Ranked variants of an antibody Fv against a bacterial toxin

Target, a bacterial toxin: MITYSWNKEKNLLLKKTRDISFEKIVMHIESGDLIDIIQHLNDKKYVNQKILIIDVNNYVYTVPCVINNNEWFFKTIMPNRQFIKKYLGDKNETR

Starting Fv, numbered sequentially along each chain: VH: EVQLVQSGAEVKKPGESLKISCKGSGYSSTFGSIGWVRQMPGKGLEWMGIIFAYVGYTRYSPSFQGQVTISADKSITTAYLQWSSLKASDTAMYYCARREKTSGQGESILWGQGTLVTVSS VL: DIVMTQTPLSSPVTLGQPASISCRSSQSLVTDGGRNELSWLQQRPGQPPRLLIYEASNRASGVPDRFSGSGAGTDFTLKISRVEAEDVGVYYCMQFLYLLITFGGGTKVEIK

Modelled complex:
């Protein structure tokens, strides 16, 4: 069973500024909409962070995340096709 | 055109180690996720675990946690299933599988052809 | 821990007659947006499994229209309207919620 956590103030900011929440991300992960998990390409600066690639109603979000076994700590939610395109390449061309 | 090709059948003795493979071909360098499924002789399907191959993150079924190691080498688009010490009860067919969601095409599952592992004295 | 219970265990069927397979889950399989994350697999003798139905009722590519899926929540059914010789095999329901896959115990369809 995965335990999800996040900074509460960051979640409120995401709701206000991007109309998205970590609860929505959890809902999609648990519904089979986790496309992939990749390494953060700037791993010198973001040591120990993975990036979750989430399908939310045919739109791709990236979620930087610290994963410790079954404990997933979400950092933010990025609605960023350019980030996906720039760092992920072919995987995201099919959406 | 995208395929999962598994390594060949194995005949082993209890206590030996084993590593079987599942190679993707016709696929991009972003390999994605690979699941492993066991089918004991005459029995049903059992999910063993999944790996997100690019980062090596794994989740195991509770029944298989600590019993096997799932790993991957993204540079050759290959996932692995590994035992450090085989038991006779490990005798089974092992499948790898990849679930795919593609826009406009719906859902599909790509299955390897299976690897038969026989463990006997 | 989602338990998937299939009935019957075995379904001997006369060629050209229908078959019906039931799958019951210990939890609702309804997701955001009303999808039911329930799949049906077919395993012919000596072959790997193949996907027949996804999201309870959608046929996978290349699957004949004699296969249909129905149901919602915790109760699901796979029907074969007219069983053909090539339909012999074992059928499994499967779910993929919470990054964990579970299978039903399987239903053997055979020609009597």
């Amino acid at each position: 069973m995965i335990t999800y956590s996040w900074n509460k103030e960051k979640n409120l900011l995401l709701k206000k500024t991007r109309d998205i929440s970590f609860e929505k991300i959890v809902m999609h992960i648990e519904s089979g909409d986790l496309i992939d998990i990749i390494q953060h390409l700037n791993d010198k600066k973001y040591v120990n962070q993975k990036i979750l690639i989430i399908d939310v109603n045919n739109y791709v979000y990236t979620v930087p995340c610290v994963i410790n076994n079954n404990e997933w700590f979400f950092k933010t939610i990025m609605p960023n096709r350019q980030f996906i395109k720039k760092y992920l390449g072919d995987k995201n061309e099919t959406r | 055109e995208v395929q999962l090709v598994q390594s060949g059948a194995e005949v082993k003795k209890p206590g030996e180690s084993l590593k079987i493979s599942c190679k993707g071909s016709g696929y991009s360098s972003t390999f994605g996720s690979i699941g492993w499924v066991r089918q004991m002789p005459g029995k049903g399907l059992e999910w063993m675990g999944i790996i997100f191959a690019y980062v090596g993150y794994t989740r195991y079924s509770p029944s298989f946690q600590g019993q096997v190691t799932i790993s991957a080498d993204k540079s050759i688009t290959t996932a692995y299933l590994q035992w450090s010490s085989l038991k006779a009860s490990d005798t089974a067919m092992y499948y790898c599988a990849r679930r795919e969601k593609t826009s406009g095409q719906g859902e599909s599952i790509l299955w390897g052809q299976g690897t038969l592992v026989t463990v006997s004295s | 821990d989602i338990v998937m219970t299939q009935t019957p265990l075995s379904s001997p069927v006369t060629l050209g007659q229908p078959a019906s397979i039931s799958c019951r889950s210990s939890q609702s399989l309804v997701t955001d947006g009303g999808r039911n994350e329930l799949s049906w697999l077919q395993q012919r003798p000596g072959q790997p499994p193949r996907l027949l139905i996804y999201e309870a009722s959608n046929r996978a590519s290349g699957v004949p229209d004699r296969f249909s899926g129905s149901g919602a929540g915790t109760d699901f059914t796979l029907k074969i309207s007219r069983v053909e010789a090539e339909d012999v095999g074992v059928y499994y329901c499967m779910q993929f919620l919470y990054l964990l896959i579970t299978f039903g115990g399987g239903t053997k369809v055979e020609i009597k």

All structures and outcomes were computed rather than measured, and real binding may differ.

Trial 1. Mutating VL phenylalanine 96 to threonine in CDR-L3 gave a large predicted loss. The ring had rested against target Gly32, and the variant could not be placed reliably. Glycine leaves the backbone exposed, and threonine was probably too small to cover it. The starting design remained the template.

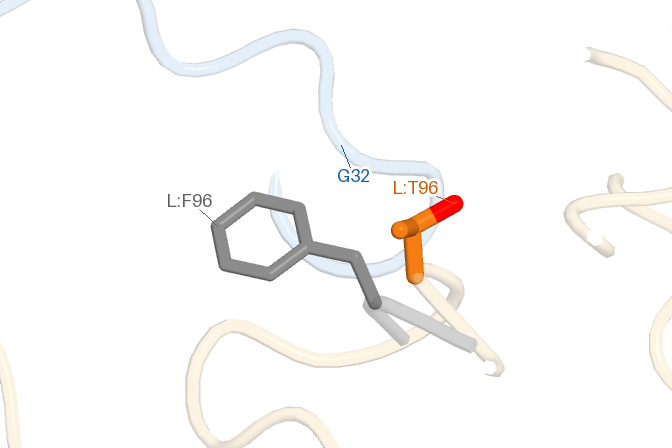
VL phenylalanine 96 (gray) to threonine (orange) beside target Gly32 (blue), with the variant overlaid on the template's pose. Dashes in these pictures mark polar contacts in a single prediction; the discussion ignores those that don't recur across predictions.

Trial 2. VL aspartate 32 to phenylalanine in CDR-L1 ranked better and entered the template. A salt bridge to target Lys24 and a hydrogen bond to target His28 disappeared, while contact with target Met27 remained. A nonpolar ring may have suited the methionine well enough to outweigh both losses.

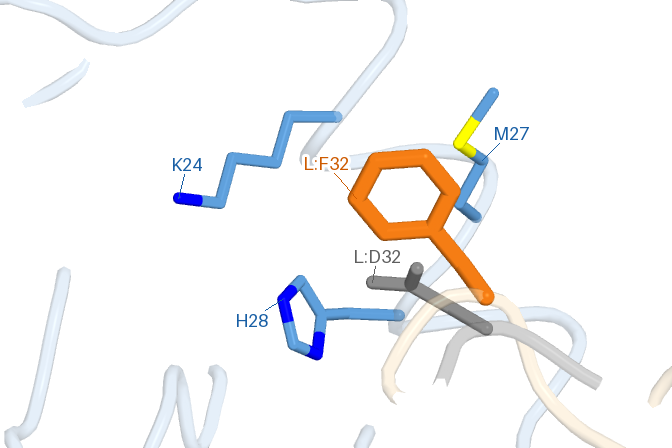
VL aspartate 32 to phenylalanine, with target Lys24, Met27 and His28.

Trial 3. VL arginine 35 to glutamine in CDR-L1, with VL leucine 99 to phenylalanine in CDR-L3, ranked far worse and was dropped. Arginine had bonded to target Asp33 and the Ser31 backbone, and leucine had lain against target Ile29 and Leu34. The variant's pose was uncertain, and the two effects could not be separated.

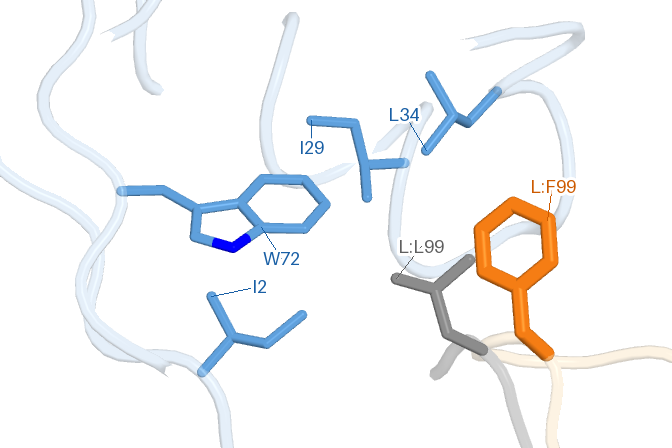
VL leucine 99 to phenylalanine, with target Ile2, Ile29, Leu34 and Trp72.

Trial 4. VH arginine 59 to leucine in CDR-H2 was predicted to be harmless but was not retained. Leucine only grazed target Ile2, which arginine had packed against. VH Thr30 and VL Leu99 also lost contact with target Tyr87 and Leu34, respectively, suggesting that these contacts were dispensable.

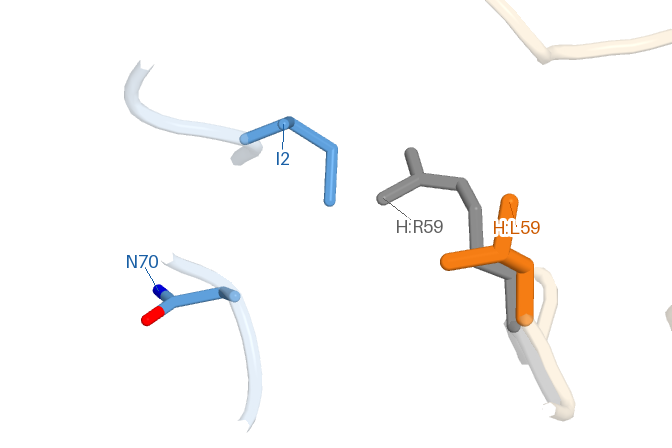
VH arginine 59 to leucine, with target Ile2 and Asn70.

Trial 5. VH threonine 102 to arginine in CDR-H3, with VL threonine 31 to serine in CDR-L1, ranked about level, leaving the template unchanged. Both residues at VH 102 merely skimmed the region around target Leu88, and the serine preserved contact with target Ser31. A hydrogen bond to that target residue passed from VL Arg35 to the VL Phe32 backbone.

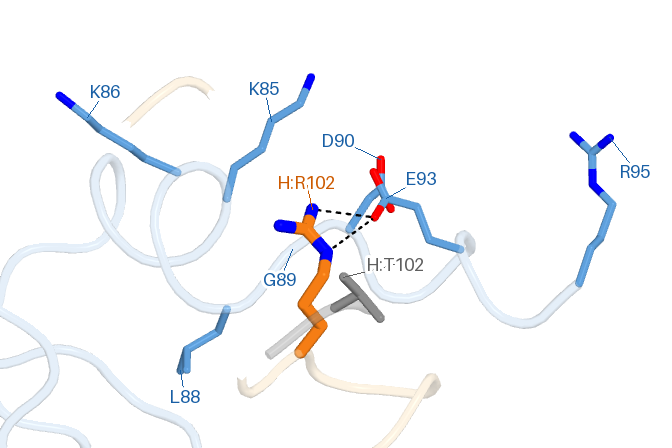
VH threonine 102 to arginine, near target Lys85, Lys86, Leu88, Gly89 and Glu93.

Trial 6. VH valine 55 to threonine in CDR-H2 was predicted to impair binding severely and was discarded. Threonine still met target Ile37, Ile38 and Lys50 but lost Gln39, and nearby VH Tyr57 lost its hydrogen bonds to target Trp72 and the Asn69 backbone. Valine and threonine have similar shapes, so the likely cost was placing a hydroxyl against a largely nonpolar patch.

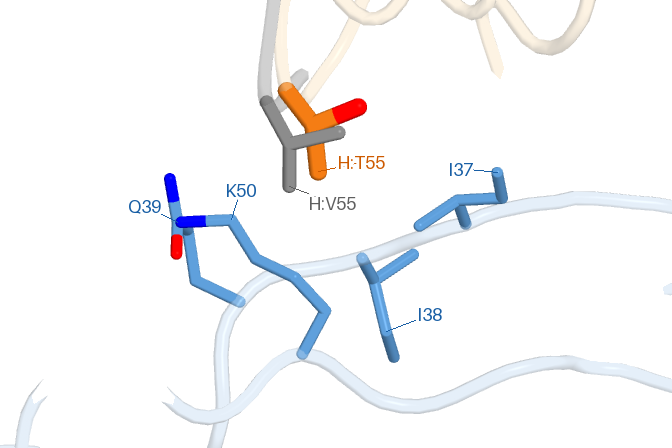
VH valine 55 to threonine, with target Ile37, Ile38, Gln39 and Lys50.

Trial 7. VL tyrosine 98 to arginine in CDR-L3 ranked worse, and the template stood. Both residues packed against target Glu30 and shared a backbone hydrogen bond with it. Arginine formed no salt bridge despite its complementary charge, and the unchanged contacts did not explain the loss.

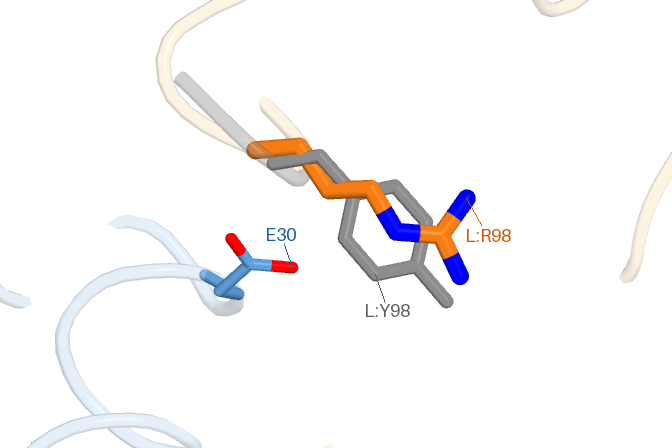
VL tyrosine 98 to arginine, beside target Glu30.

Trial 8. VH lysine 101 to arginine and VH serine 103 to arginine, both in CDR-H3, gave a predicted gain and were carried forward. Arg101 kept lysine's salt bridge to target Asp55, added one to Asp33 and hydrogen-bonded to the Gly32 backbone. Where serine had made only glancing contact, Arg103 packed against target Asn58, Ile84 and Leu88 and bonded to the Asn58 and Leu88 backbones, though it lay near the like charge of target Lys91. Arginine's reach and multiple hydrogen-bond donors may have helped at either position.

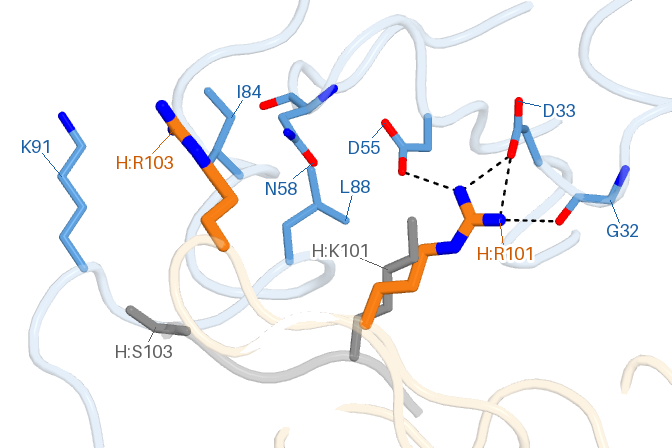
VH lysine 101 and serine 103 to arginine, with target Gly32, Asp33, Asp55, Asn58, Ile84, Leu88 and Lys91.

Trial 9. VH arginine 101 to isoleucine was predicted to be harmful and was not kept. The salt bridges to target Asp33 and Asp55 vanished, as did the bond to Gly32. A shorter, uncharged side chain apparently had little to offer these acidic residues.

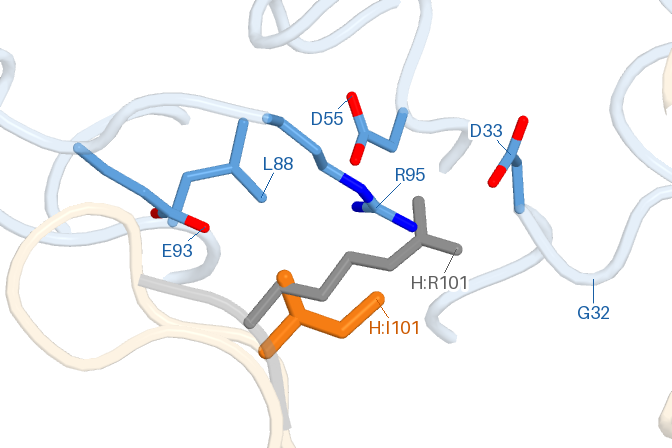
VH arginine 101 to isoleucine, with target Gly32, Asp33, Asp55 and Leu88.

Trial 10. VH phenylalanine 52 to tyrosine in CDR-H2, with VL arginine 35 to valine, ranked worse and was dropped. Tyrosine preserved the packing against target Leu34, Asp36 and Ile37, whereas valine lost arginine's bonds to target Ser31 and Asp33. This pointed toward the VL mutation without isolating it.

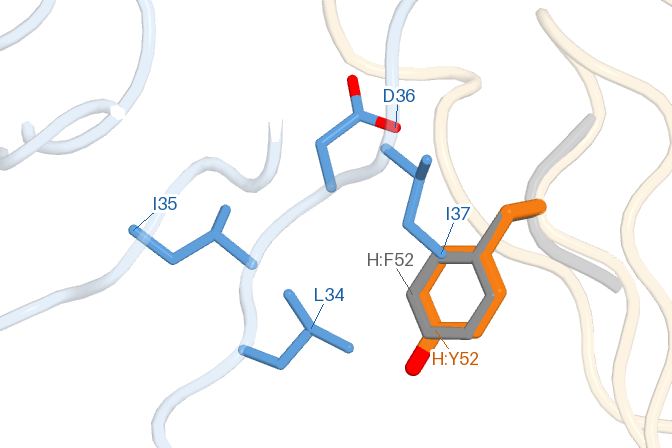
VH phenylalanine 52 to tyrosine, with target Leu34, Ile35, Asp36 and Ile37.

Trial 11. VL arginine 35 to histidine alone brought a predicted loss, so arginine stayed. Histidine made no lasting contact, forfeiting the salt bridge to target Asp33 and the bond to the Ser31 backbone. As with glutamine and valine, a shorter and largely neutral side chain probably could not serve this aspartate.

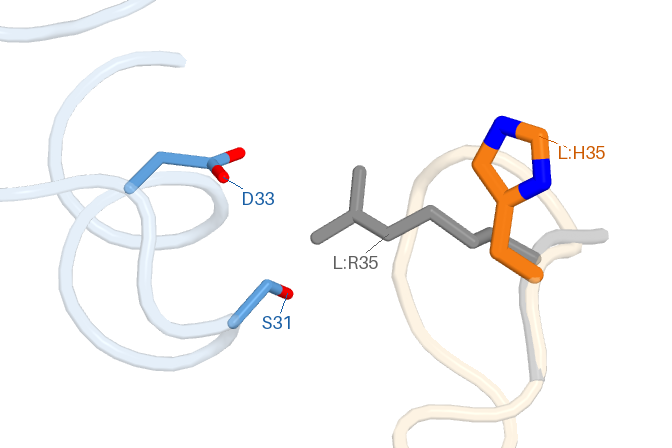
VL arginine 35 to histidine, with target Ser31 and Asp33.

Trial 12. VH serine 29 to leucine in CDR-H1, with VH arginine 101 to tyrosine, ranked far worse and was discarded. Leucine lost serine's hydrogen bond to the target Lys86 backbone. Tyrosine still bonded to target Gly32 but could not replace the salt bridges to Asp33 and Asp55. Charge at VH 101 again seemed important, although either mutation could have contributed.

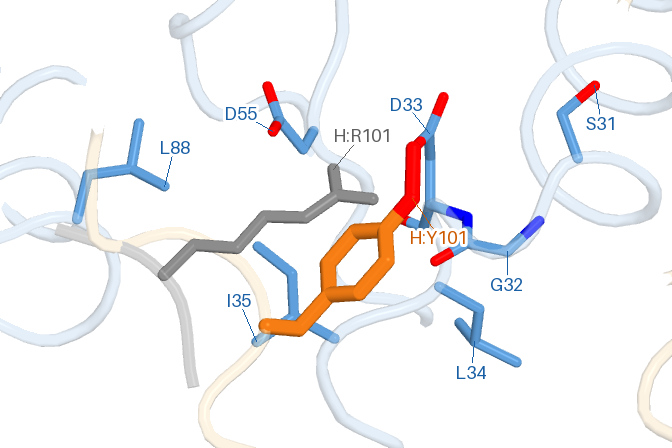
VH arginine 101 to tyrosine, with target Gly32, Asp33 and Asp55.

Trial 13. VH tyrosine 54 to serine in CDR-H2 and VH threonine 102 to arginine were together predicted to improve binding, and both joined the template. Serine kept contact with target Ile38 but not Gln39, while Arg102 only brushed target Lys85 through Gly89. VH Arg103 exchanged its bond to the target Asn58 backbone for one to Gly89. These shifts did not clearly explain the gain or assign it to either mutation.

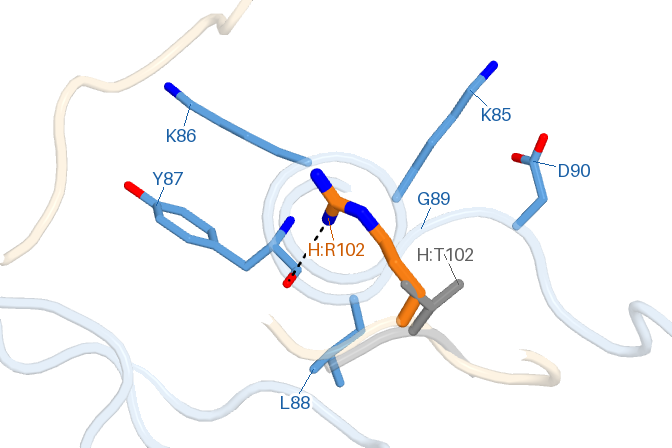
VH threonine 102 to arginine, with target Lys85 through Asp90.

Trial 14. VH serine 54 to valine and VH tyrosine 57 to leucine, both in CDR-H2, ranked worse and were not retained. Valine met target Ile38 as serine had. Leucine still touched target Ile67 but lost tyrosine's packing against Trp72 and its hydrogen bonds to Trp72 and the Asn69 backbone, making it the likelier cause.

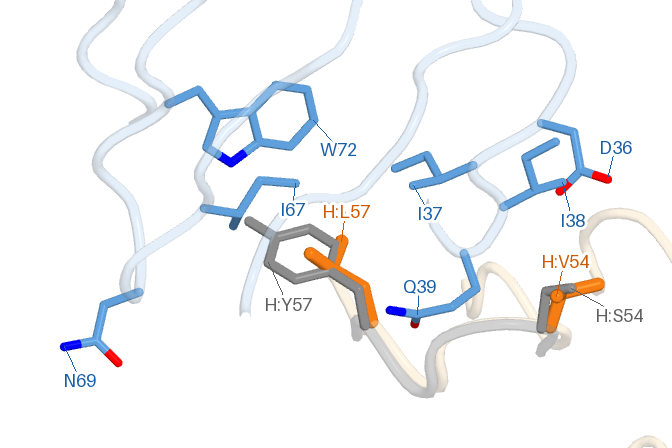
VH serine 54 to valine and tyrosine 57 to leucine, with target Ile38, Ile67, Asn69 and Trp72.

Trial 15. VL glutamate 37 to arginine in CDR-L1 was predicted to be helpful and entered the template. Glutamate had scarcely reached target Ser31, whereas arginine packed against it, bonded to its backbone and formed a salt bridge with target Asp33. VL Arg35 gave up those same bonds, so the gain may have come from better geometry or from removing a negative charge near the aspartate.

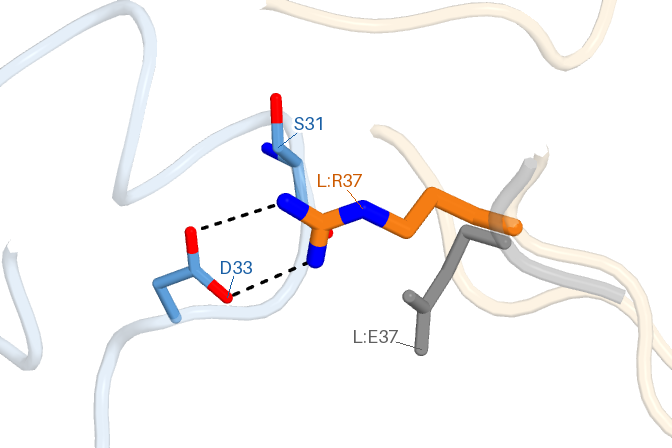
VL glutamate 37 to arginine, with target Ser31 and Asp33.

Trial 16. VH glycine 104 to isoleucine in CDR-H3 was predicted to be neutral, and glycine stayed. Glycine had grazed target Lys91, and isoleucine only brushed Asp90 and Lys91. This charged loop seemingly offered little to a nonpolar side chain.

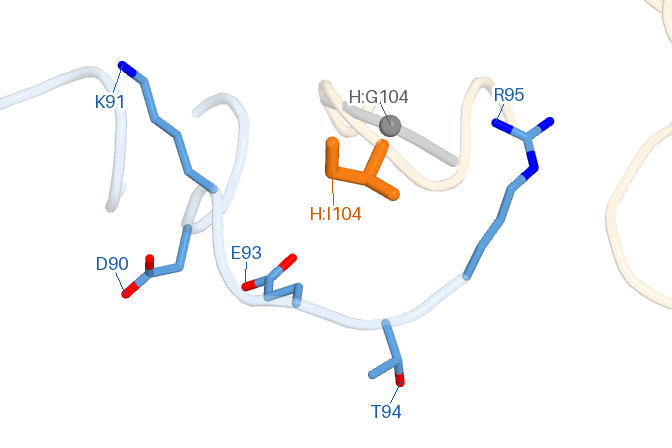
VH glycine 104 to isoleucine, with target Asp90, Lys91 and Glu93 through Arg95.

Trial 17. VH glutamine 105 to aspartate in CDR-H3 ranked about the same and was not carried forward. Packing against target Thr94 and Arg95 was lost without replacement, suggesting that this end of the target chain contributed little.

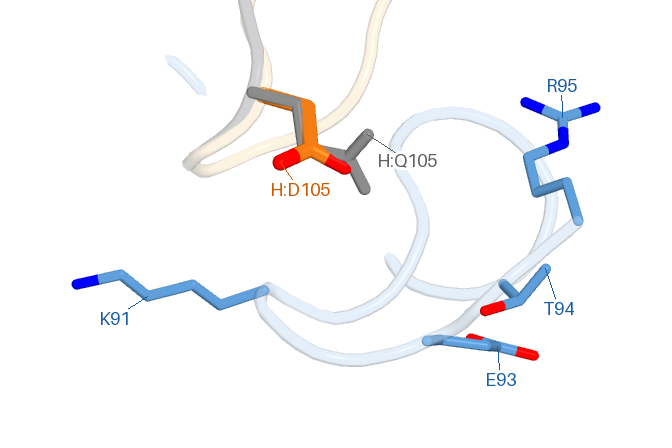
VH glutamine 105 to aspartate, with target Lys91, Glu93, Thr94 and Arg95.

Trial 18. VH serine 29 to phenylalanine and VH threonine 30 to tyrosine in CDR-H1 were predicted to be harmless, and the template stood. Phenylalanine lost serine's faint contact with target Lys86, while tyrosine lay against target Tyr87 as threonine had. Neither the added bulk nor a new hydrogen bond from VH Tyr57 to target Asn70 brought a net advantage.

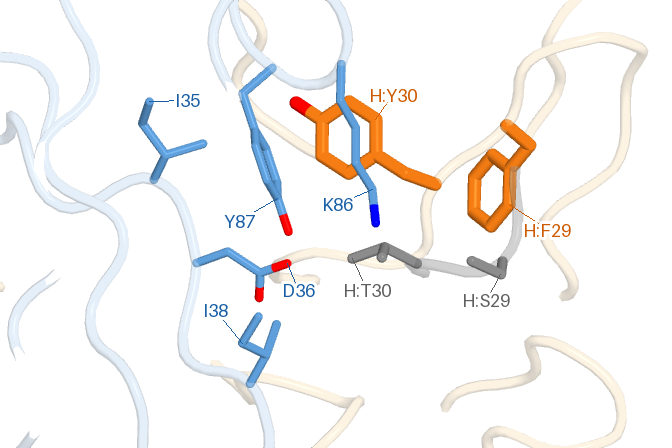
VH serine 29 to phenylalanine and threonine 30 to tyrosine, with target Ile35, Asp36, Ile38, Lys86 and Tyr87.

The template from trial 15 was the best design and ranked far better than the start. Its new residues were VH Ser54, Arg101, Arg102 and Arg103, and VL Phe32 and Arg37.

Final design: VH: EVQLVQSGAEVKKPGESLKISCKGSGYSSTFGSIGWVRQMPGKGLEWMGIIFASVGYTRYSPSFQGQVTISADKSITTAYLQWSSLKASDTAMYYCARRERRRGQGESILWGQGTLVTVSS VL: DIVMTQTPLSSPVTLGQPASISCRSSQSLVTFGGRNRLSWLQQRPGQPPRLLIYEASNRASGVPDRFSGSGAGTDFTLKISRVEAEDVGVYYCMQFLYLLITFGGGTKVEIK

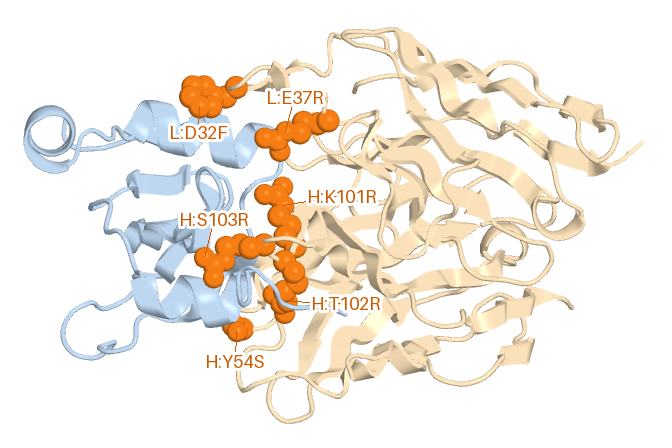
The final complex, with the target in pale blue, the Fv in pale orange and side chains that differ from the start as orange spheres.

Overall, the predictions favored long, positively charged side chains around target Asp33 and Asp55. Arginine at VH 101 reached both, and arginine at VL 37 took over from VL 35 at Asp33, with each also bonding to nearby target backbone. VH Arg103 extended the interface toward target Ile84 and Leu88, although its benefit was never isolated. Around this charged center, the predictions favored nonpolar packing: VL Phe96 over target Gly32, VL Phe32 against target Met27, and VH Val55 on target Ile37 and Ile38. VH Phe52 covered target Leu34, Asp36 and Ile37, and VH 57 appeared to need tyrosine's ring and hydroxyl beside target Trp72.

The predictions argued against a small polar residue at VL 96, a hydroxyl at VH 55, and removing an arginine from the target's aspartates without a replacement. Positive charge was not favored everywhere, since VL 98 ranked better as tyrosine than as arginine. The substitutions tried at VH 59, 104 and 105, like the aromatic pair at VH 29 and 30, made little predicted difference.